# Nanobody substitutions against an NlpC/P60 family protein

A phenylalanine on a helix, with several leucines for neighbours, marks the site considered here on an NlpC/P60 family protein from Streptomyces piniterrae. Beside this nonpolar patch lies the target's more polar N-terminal segment. The binder is a 124-residue nanobody. All structures and binding effects described here are computed, not measured.

Target sequence: MHDLPEALRNVPYSGARYPGAETPDCAHGLAGGANCQRYAYAVLRHFGLLIPPLRSAELWADTGATCKADPPQPLDLVLFDGGRAEGRPAGYGAHVGVHLGPDRVLHLCREIGRPAVWTYADFAARPRYARFLGAKRAVGKGGDGGSGAVRRPG

Starting nanobody: QVQLVESGGGLVQAGGSLRLSCAASRRTGDILLMAWFRQAPGKEREFVAKIYWVTGLTTYGDSVKGRFTISRDNAEYLVYLQMDSLKPEDTAVYYCAARLFTDILRDDEDYYYWGQGTQVTVSS

Predicted complex (target, then binder):
Amino acid sequence: MHDLPEALRNVPYSGARYPGAETPDCAHGLAGGANCQRYAYAVLRHFGLLIPPLRSAELWADTGATCKADPPQPLDLVLFDGGRAEGRPAGYGAHVGVHLGPDRVLHLCREIGRPAVWTYADFAARPRYARFLGAKRAVGKGGDGGSGAVRRPG
Amino acid sequence: QVQLVESGGGLVQAGGSLRLSCAASRRTGDILLMAWFRQAPGKEREFVAKIYWVTGLTTYGDSVKGRFTISRDNAEYLVYLQMDSLKPEDTAVYYCAARLFTDILRDDEDYYYWGQGTQVTVSS
Repeated sequence: MHDLPEALRNVPYSGARYPGAETPDCAHGLAGGANCQRYAYAVLRHFGLLIPPLRSAELWADTGATCKADPPQPLDLVLFDGGRAEGRPAGYGAHVGVHLGPDRVLHLCREIGRPAVWTYADFAARPRYARFLGAKRAVGKGGDGGSGAVRRPG
Repeated sequence: QVQLVESGGGLVQAGGSLRLSCAASRRTGDILLMAWFRQAPGKEREFVAKIYWVTGLTTYGDSVKGRFTISRDNAEYLVYLQMDSLKPEDTAVYYCAARLFTDILRDDEDYYYWGQGTQVTVSS
């Protein structure tokens, strides 16, 4: 029995498949790939945590479904500047991963093309990820986080 | 390096109840899940129940669903298996198992840390 199903271990990177992007026939799966955010949210969903389809800037600004967290704890979303935009709101284009434990982040990126576990130093060594913005924790039942429900369709 | 110590096994009459406990040696927050498996003589090891450490989400094997309940005490690194409505076919060695988040991408089905097992015998 695998703790992370095959559908979450072998996801190819696809920048066009961000949260909320329309996809034909496989809108609920990752068979056609995912960007970093769609993957991170799918991982959390597997563990029972629901995040609305927020883009990186919306996630960073969000106080309804998530709250800032420090230090990161397992299953927190962690954001690094992805180097994609100028003159945009904080968090725009940021790379999103899942904190697993001390110095371990699960993520999906274009460089590797498949899910990988990196250290924080691995991120810091790449210009597109060099700034750690912080962590966001899903607000939910049994969780430590803010108030409010995390379940919102769509 | 997780050491797991089960307790609470024993002999019980059919229809009775028993509660197993498992203590984990690791006190960090990097436990992904803890689980119970069982193995009856001459049979393959069978999944019984698991609980994801952070969220408390649970999953049960079909043969025990509705009769067994897994729960945890995060602060003490303990997991429990409450077994109700026990049947003779529940007789087995019950094993506590754990997986760490650092192994989340490993696809080896045998990558669990295992306890020594505790015998449960249900008499008719």

Numbering runs sequentially along each chain and follows no antibody scheme. The starting design reaches the target with all three binding loops, CDR1, CDR2 and CDR3. Each variant is built on the current lead, meaning the best design so far.

## L57V/R106S

Binder L57 in CDR2 grazes target H46, F47 and G48, while binder R106 in CDR3 brushes target H2 and R9. The predicted effect of L57V/R106S is a probable wash, and the starting design remains the current lead.

V57 has no stable contact, and S106 stays marginal. Elsewhere the binder gains packing against target F47 and R104 but loses hydrogen bonds to target F47 and H2, changes that may offset each other.

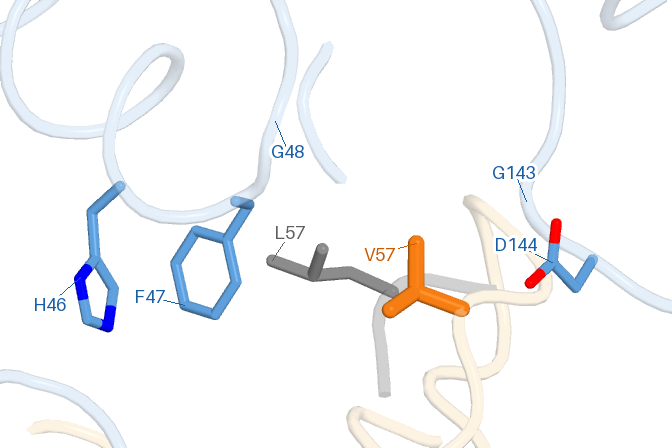
L57V near target H46, F47 and G48, with the old side chain gray, the new one orange and target residues blue. Throughout, dashed lines are the polar contacts of just the one model drawn; the discussion ignores those that don't recur across predictions.

## K50M/L105Y

Binder K50 in CDR2 has no consistent partner, whereas L105 in CDR3 rests against target L106, P115, A116 and V117. With K50M/L105Y, predicted affinity falls below that of the current lead, and the variant is dropped.

The model cannot place it reliably on the target. Tyrosine may be too bulky for the leucine's niche, though K50M could also be responsible.

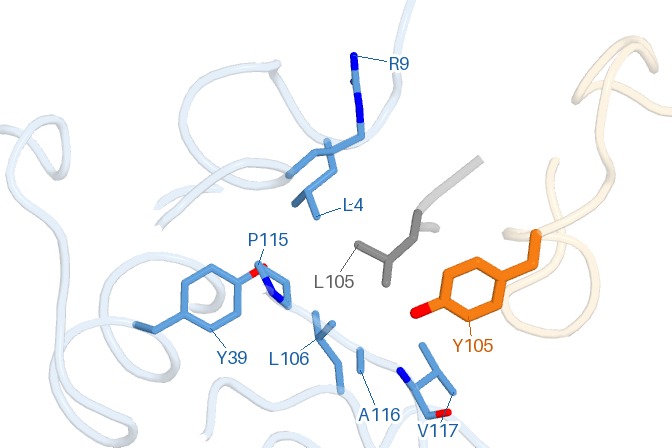
L105Y overlaid on the earlier design's pose, near target L106, P115, A116 and V117.

## T55D/R99M

Binder T55 in CDR2 hydrogen-bonds to the backbone of target F47 and contacts F47 and L49. Binder R99 in CDR3 forms a salt bridge with target D3. In this model, T55D/R99M appears to leave the nanobody worse at binding, so neither substitution is kept.

No dependable pose emerges. Aspartate plausibly suits the nonpolar surroundings of position 55 poorly, but its effect cannot be separated from that of R99M.

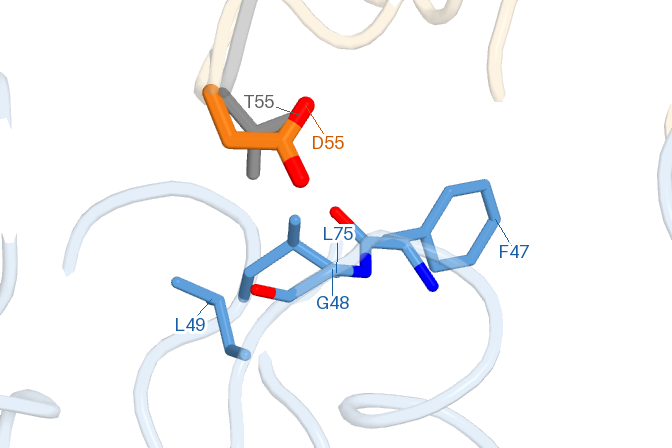
T55D overlaid on the earlier design's pose, beside target F47, G48, L49 and L75.

## Y52Q/L105P

Binder Y52 in CDR2 leans on target F47, and binder L105 covers the patch around target V117. The Y52Q/L105P variant is predicted to bind worse, and the current lead stands.

Its placement is uncertain. Glutamine gives up an aromatic face, while proline restricts the backbone and shortens the side chain's reach, so either could loosen the packing.

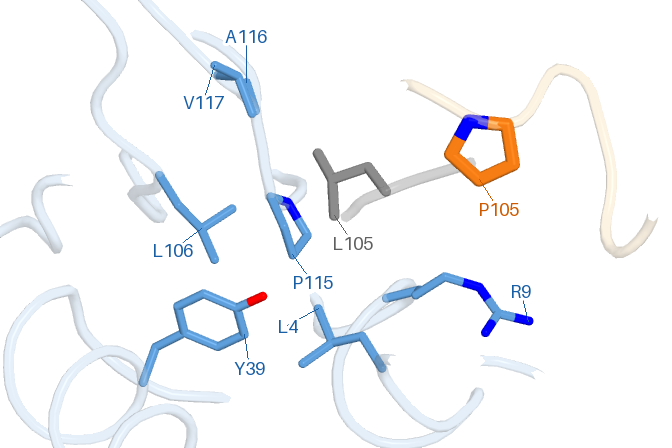
L105P overlaid on the earlier design's pose, near target R9, L106 and V117.

## I104K/E109V

In CDR3, binder I104 nestles among target L4, F47, L100 and L106, while binder E109 only skims target M1 and H2. Computed binding after I104K/E109V is worse than that of the current lead, and the pair is discarded.

The model finds no convincing complex. The cost of burying a charged lysine among nonpolar side chains is a likely explanation, although I104K is not tested alone.

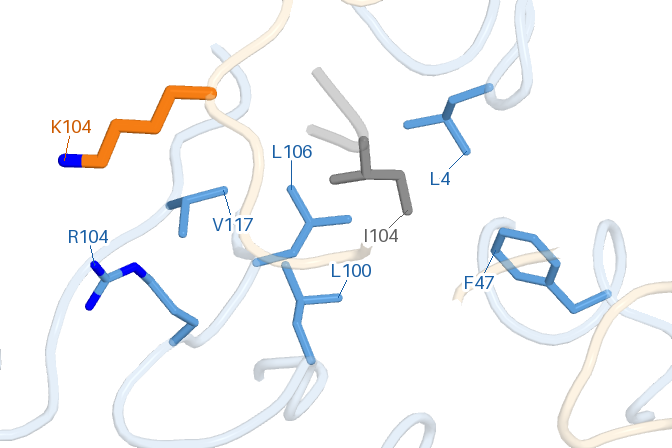
I104K overlaid on the earlier design's pose, among target L4, F47, L100 and L106.

## L57Y/F101Y

Binder L57 sits at the fringe near target H46, F47 and G48, and F101 in CDR3 presses against target P74, L75 and L100. The prediction for L57Y/F101Y is a probable impairment, leaving the current lead in place.

The new contacts cannot be read with confidence. A hydroxyl at position 101 may lack a partner on this nonpolar surface, or the larger residue at 57 may crowd the rim.

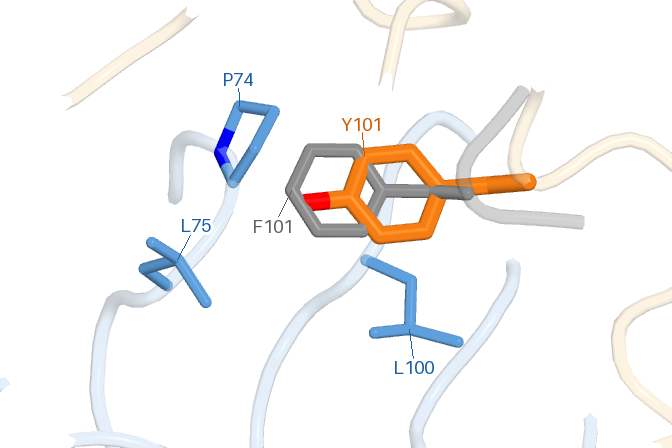
F101Y overlaid on the earlier design's pose, against target P74, L75 and L100.

## T102W/I104Y

Binder T102 in CDR3 lightly touches target R104, and binder I104 occupies the cluster around target F47 and L100. Modelled affinity decreases with T102W/I104Y, which is not carried forward.

The variant has no well-defined pose. Two large aromatic side chains may be more than this stretch of loop can fit against the target.

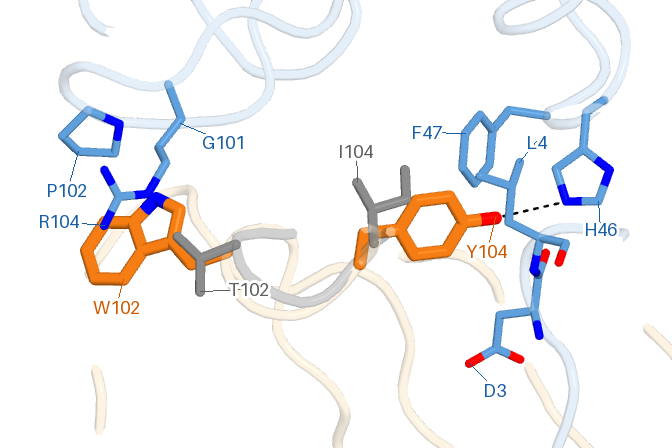
T102W and I104Y, with target L4, F47, P102 and R104.

## D107P/Y112D

Binder D107 in CDR3 makes a backbone hydrogen bond with target H2 and lies against target R9. Binder Y112, later in the loop, has no lasting contact. In this model, D107P/Y112D appears to weaken binding, and the current lead is unchanged.

The complex is not reliably resolved. Proline might distort the loop beside the target's N-terminus, or losing the tyrosine might remove support within the nanobody.

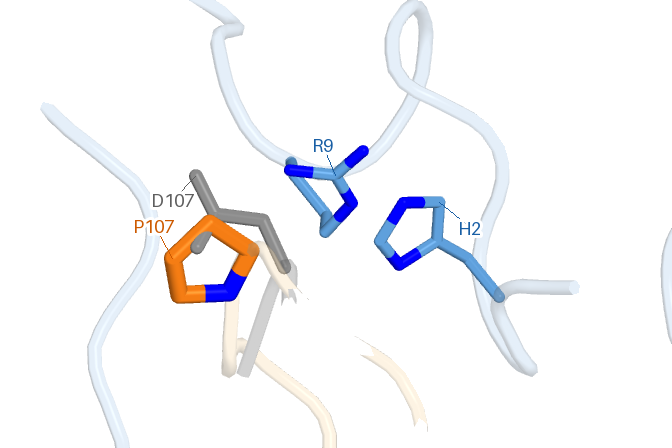
D107P beside target H2 and R9.

## L105M/Y111S

Binder L105 contacts target L106, P115, A116 and V117, while Y111 in CDR3 has no regular target partner. The L105M/Y111S variant is predicted to bind better and becomes the current lead.

M105 now lies against target R9 and forms a backbone hydrogen bond with it, and binder T102 gains packing against target R104. S111 still makes no stable contact. Flexible, unbranched methionine may let the loop settle toward R9, though an indirect contribution from Y111S is possible.

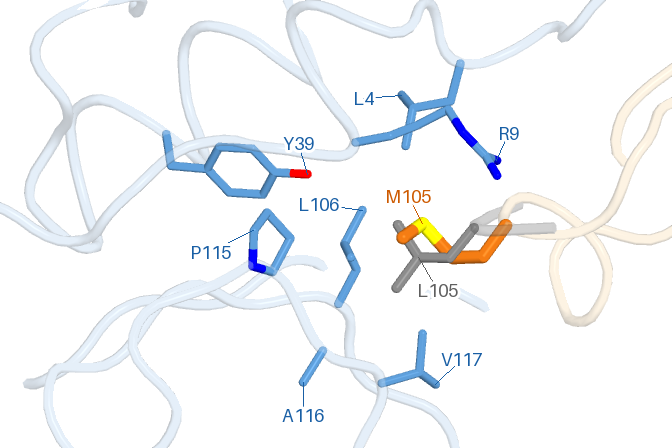
L105M among target R9, L106, P115 and V117.

## F101L/M105L

Binder F101 covers target P74, L75 and L100, and binder M105 engages target R9. Expected binding after F101L/M105L is worse than that of the current lead, so F101 and M105 stay.

L101 keeps target P74 and L100 but misses L75. L105 regains its earlier patch and still touches R9, without the backbone hydrogen bond. Bonds from binder Y52 to target D3 and from binder R106 to target H2 also disappear. These losses may outweigh the added packing of the binder's own framework F47 on target M1, and of binder I104 on target L106.

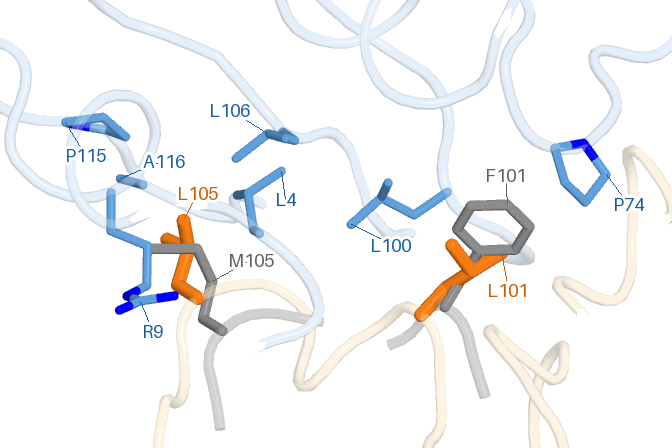
F101L and M105L, with target R9, P74, L100, L106 and P115.

## F101V/T102E

Binder F101 sits on target P74, L75 and L100, and its neighbour T102 now meets target R104. For F101V/T102E, the model indicates a probable large impairment, and the variant is set aside.

No trustworthy pose results. Valine is probably too short to replace the ring. Glutamate could in principle pair with target R104, but nothing here shows that it does.

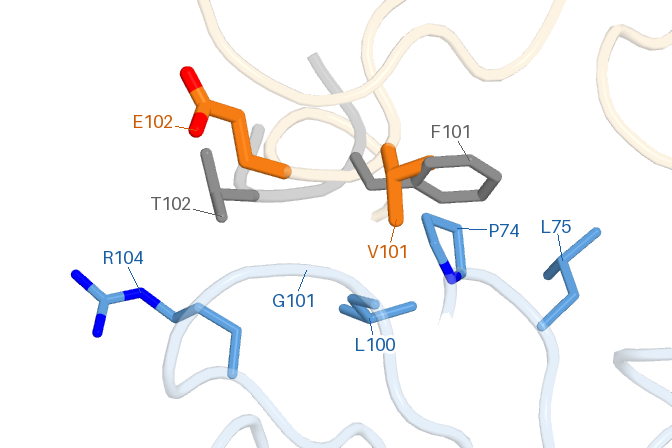
F101V and T102E, with target P74, L75, L100 and R104.

## Y52A/M105W

In the current lead, binder Y52 hydrogen-bonds to target D3 and contacts D3 and F47, while binder M105 holds target R9. Predicted affinity drops sharply with Y52A/M105W, and both substitutions are left behind.

The model does not settle on a binding position. Alanine removes both the ring and its hydroxyl, and tryptophan may overfill the space at 105, so either could account for the drop.

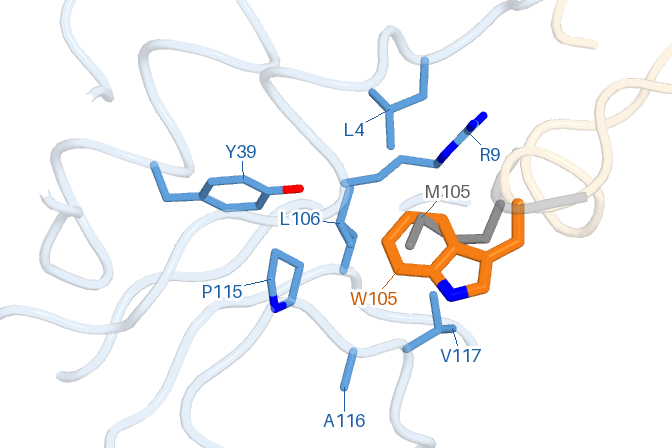
M105W near target L4, R9, L106 and V117.

## F101L/Y112K

Binder F101 spans target P74, L75 and L100, and binder Y112 now just reaches target D3. In this model, F101L/Y112K appears to leave the nanobody far worse at binding, and the current lead holds.

There is no reliable pose to inspect. Both variants containing F101L fare worse, which suggests that the ring matters, but each carries a second substitution that may share the blame.

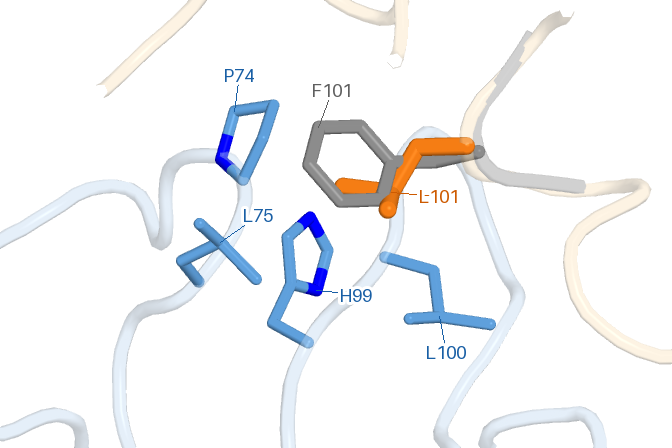
F101L beside target P74, L75, H99 and L100.

## L32M/D107T

Binder L32 in CDR1 contacts target D3 and F47, and binder D107 now rests on target H2. The L32M/D107T variant is predicted to bind far better and takes over as the current lead.

M32 lies against target F47, and T107 against target R9. Binder Y52 trades its hydrogen bond to target D3 for a bond and packing with target H46. Binder D30 and T102 lose their respective contacts with target P102 and R104. Methionine may adapt more easily to F47, but these mixed changes do not explain so large a gain, and neither substitution is isolated.

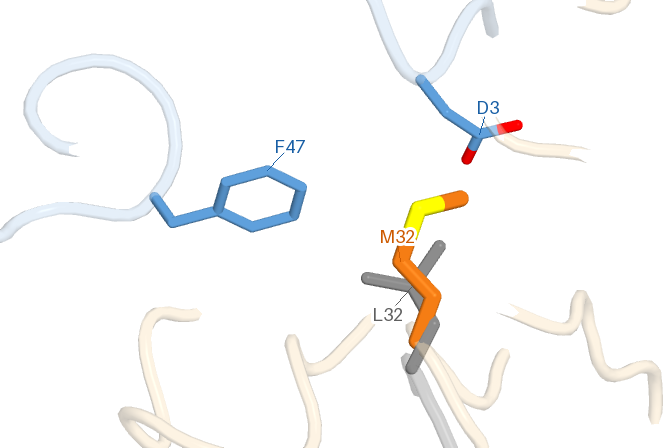
L32M next to target D3 and F47.

## R99L/R106S

Binder R99 retains its salt bridge with target D3, while binder R106 has no persistent contact. Computed binding after R99L/R106S is better than that of the current lead, and both substitutions are adopted.

The pose shifts. L99 hardly reaches target D3, but binder Y52 now touches and hydrogen-bonds to it. S106 makes backbone hydrogen bonds with target H2 and R9, and binder T102 returns to target R104. The R99 salt bridge therefore seems dispensable here. A small, uncharged serine may let the loop approach the positive R9, although R106S brings no predicted gain alongside L57V, so any benefit appears to depend on context.

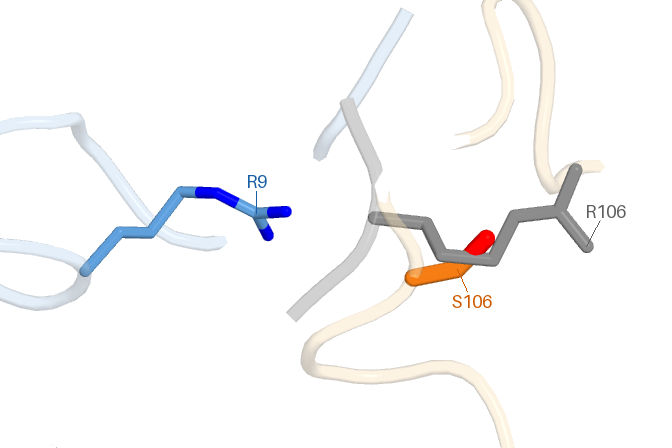
R106S beside target R9.

## M32L/S106R

Binder M32 now touches target D3 and F47, and binder S106 bonds with target H2 and R9. M32L/S106R restores the starting residue at both positions. The prediction is a probable large impairment, so the current lead is retained.

L32 contacts only target F47, and R106 keeps only the bond to target H2. Binder T107 gains a backbone hydrogen bond with H2, but binder I104 loses its own with R9. Packing also lapses between binder F101 and target F47, and between binder T102 and target R104. This suggests that M32, S106 or both help seat CDR3.

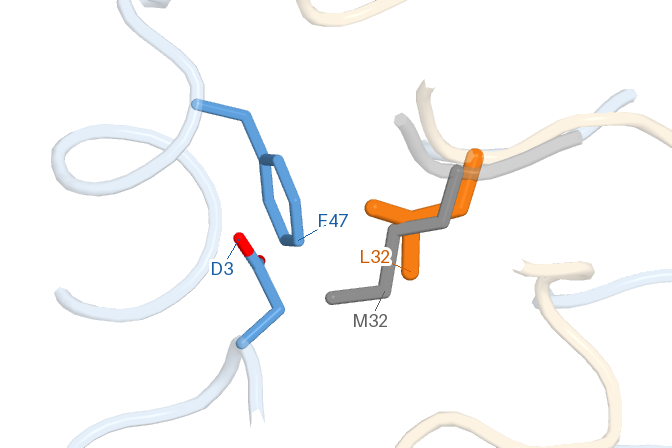
M32L next to target D3 and F47.

## L32M/R99L/L105M/R106S/D107T/Y111S

The best design overall combines L105M/Y111S, L32M/D107T and R99L/R106S. It is predicted to bind far better than the starting nanobody, and its interface is modelled with confidence.

Final sequence: QVQLVESGGGLVQAGGSLRLSCAASRRTGDIMLMAWFRQAPGKEREFVAKIYWVTGLTTYGDSVKGRFTISRDNAEYLVYLQMDSLKPEDTAVYYCAALLFTDIMSTDEDSYYWGQGTQVTVSS

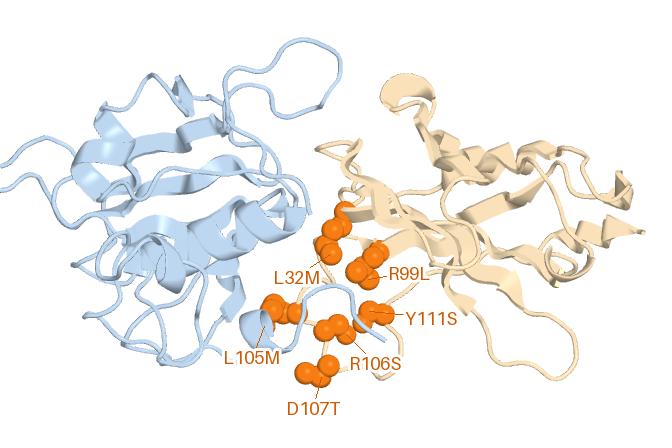
The whole final complex, with the target pale blue, the binder pale orange and side chains that differ from the start as orange spheres.

## What this target wants from a binder

The predictions favor a nonpolar core around target F47. Binder F101 supplies a ring that also covers target P74, L75 and L100, and binder I104 supplies an aliphatic side chain that also meets target L4 and L100. Flexible M32, aromatic Y52 and small, neutral T55 surround the same phenylalanine, with Y52 hydrogen-bonding to target D3 and H46.

They also favor backbone hydrogen bonds along the target's N-terminal segment. Binder I104, M105 and S106 bond with target R9, binder S106 and D108 with target H2, and binder E109 with target M1. The preferred loop has flexible methionine at 105, followed by small, neutral serine and threonine. Binder position 99 can be leucine in this setting, where binder K50 provides the salt bridge to target D3.

The predictions disfavor variants with smaller residues or tyrosine at binder position 101, lysine or tyrosine at 104, aromatics at 105, proline at 105 or 107, aspartate at 55, a charge at 112, or no ring at 52. Because every variant changes two residues, these preferences are inferred from pairs and remain tentative for any single position.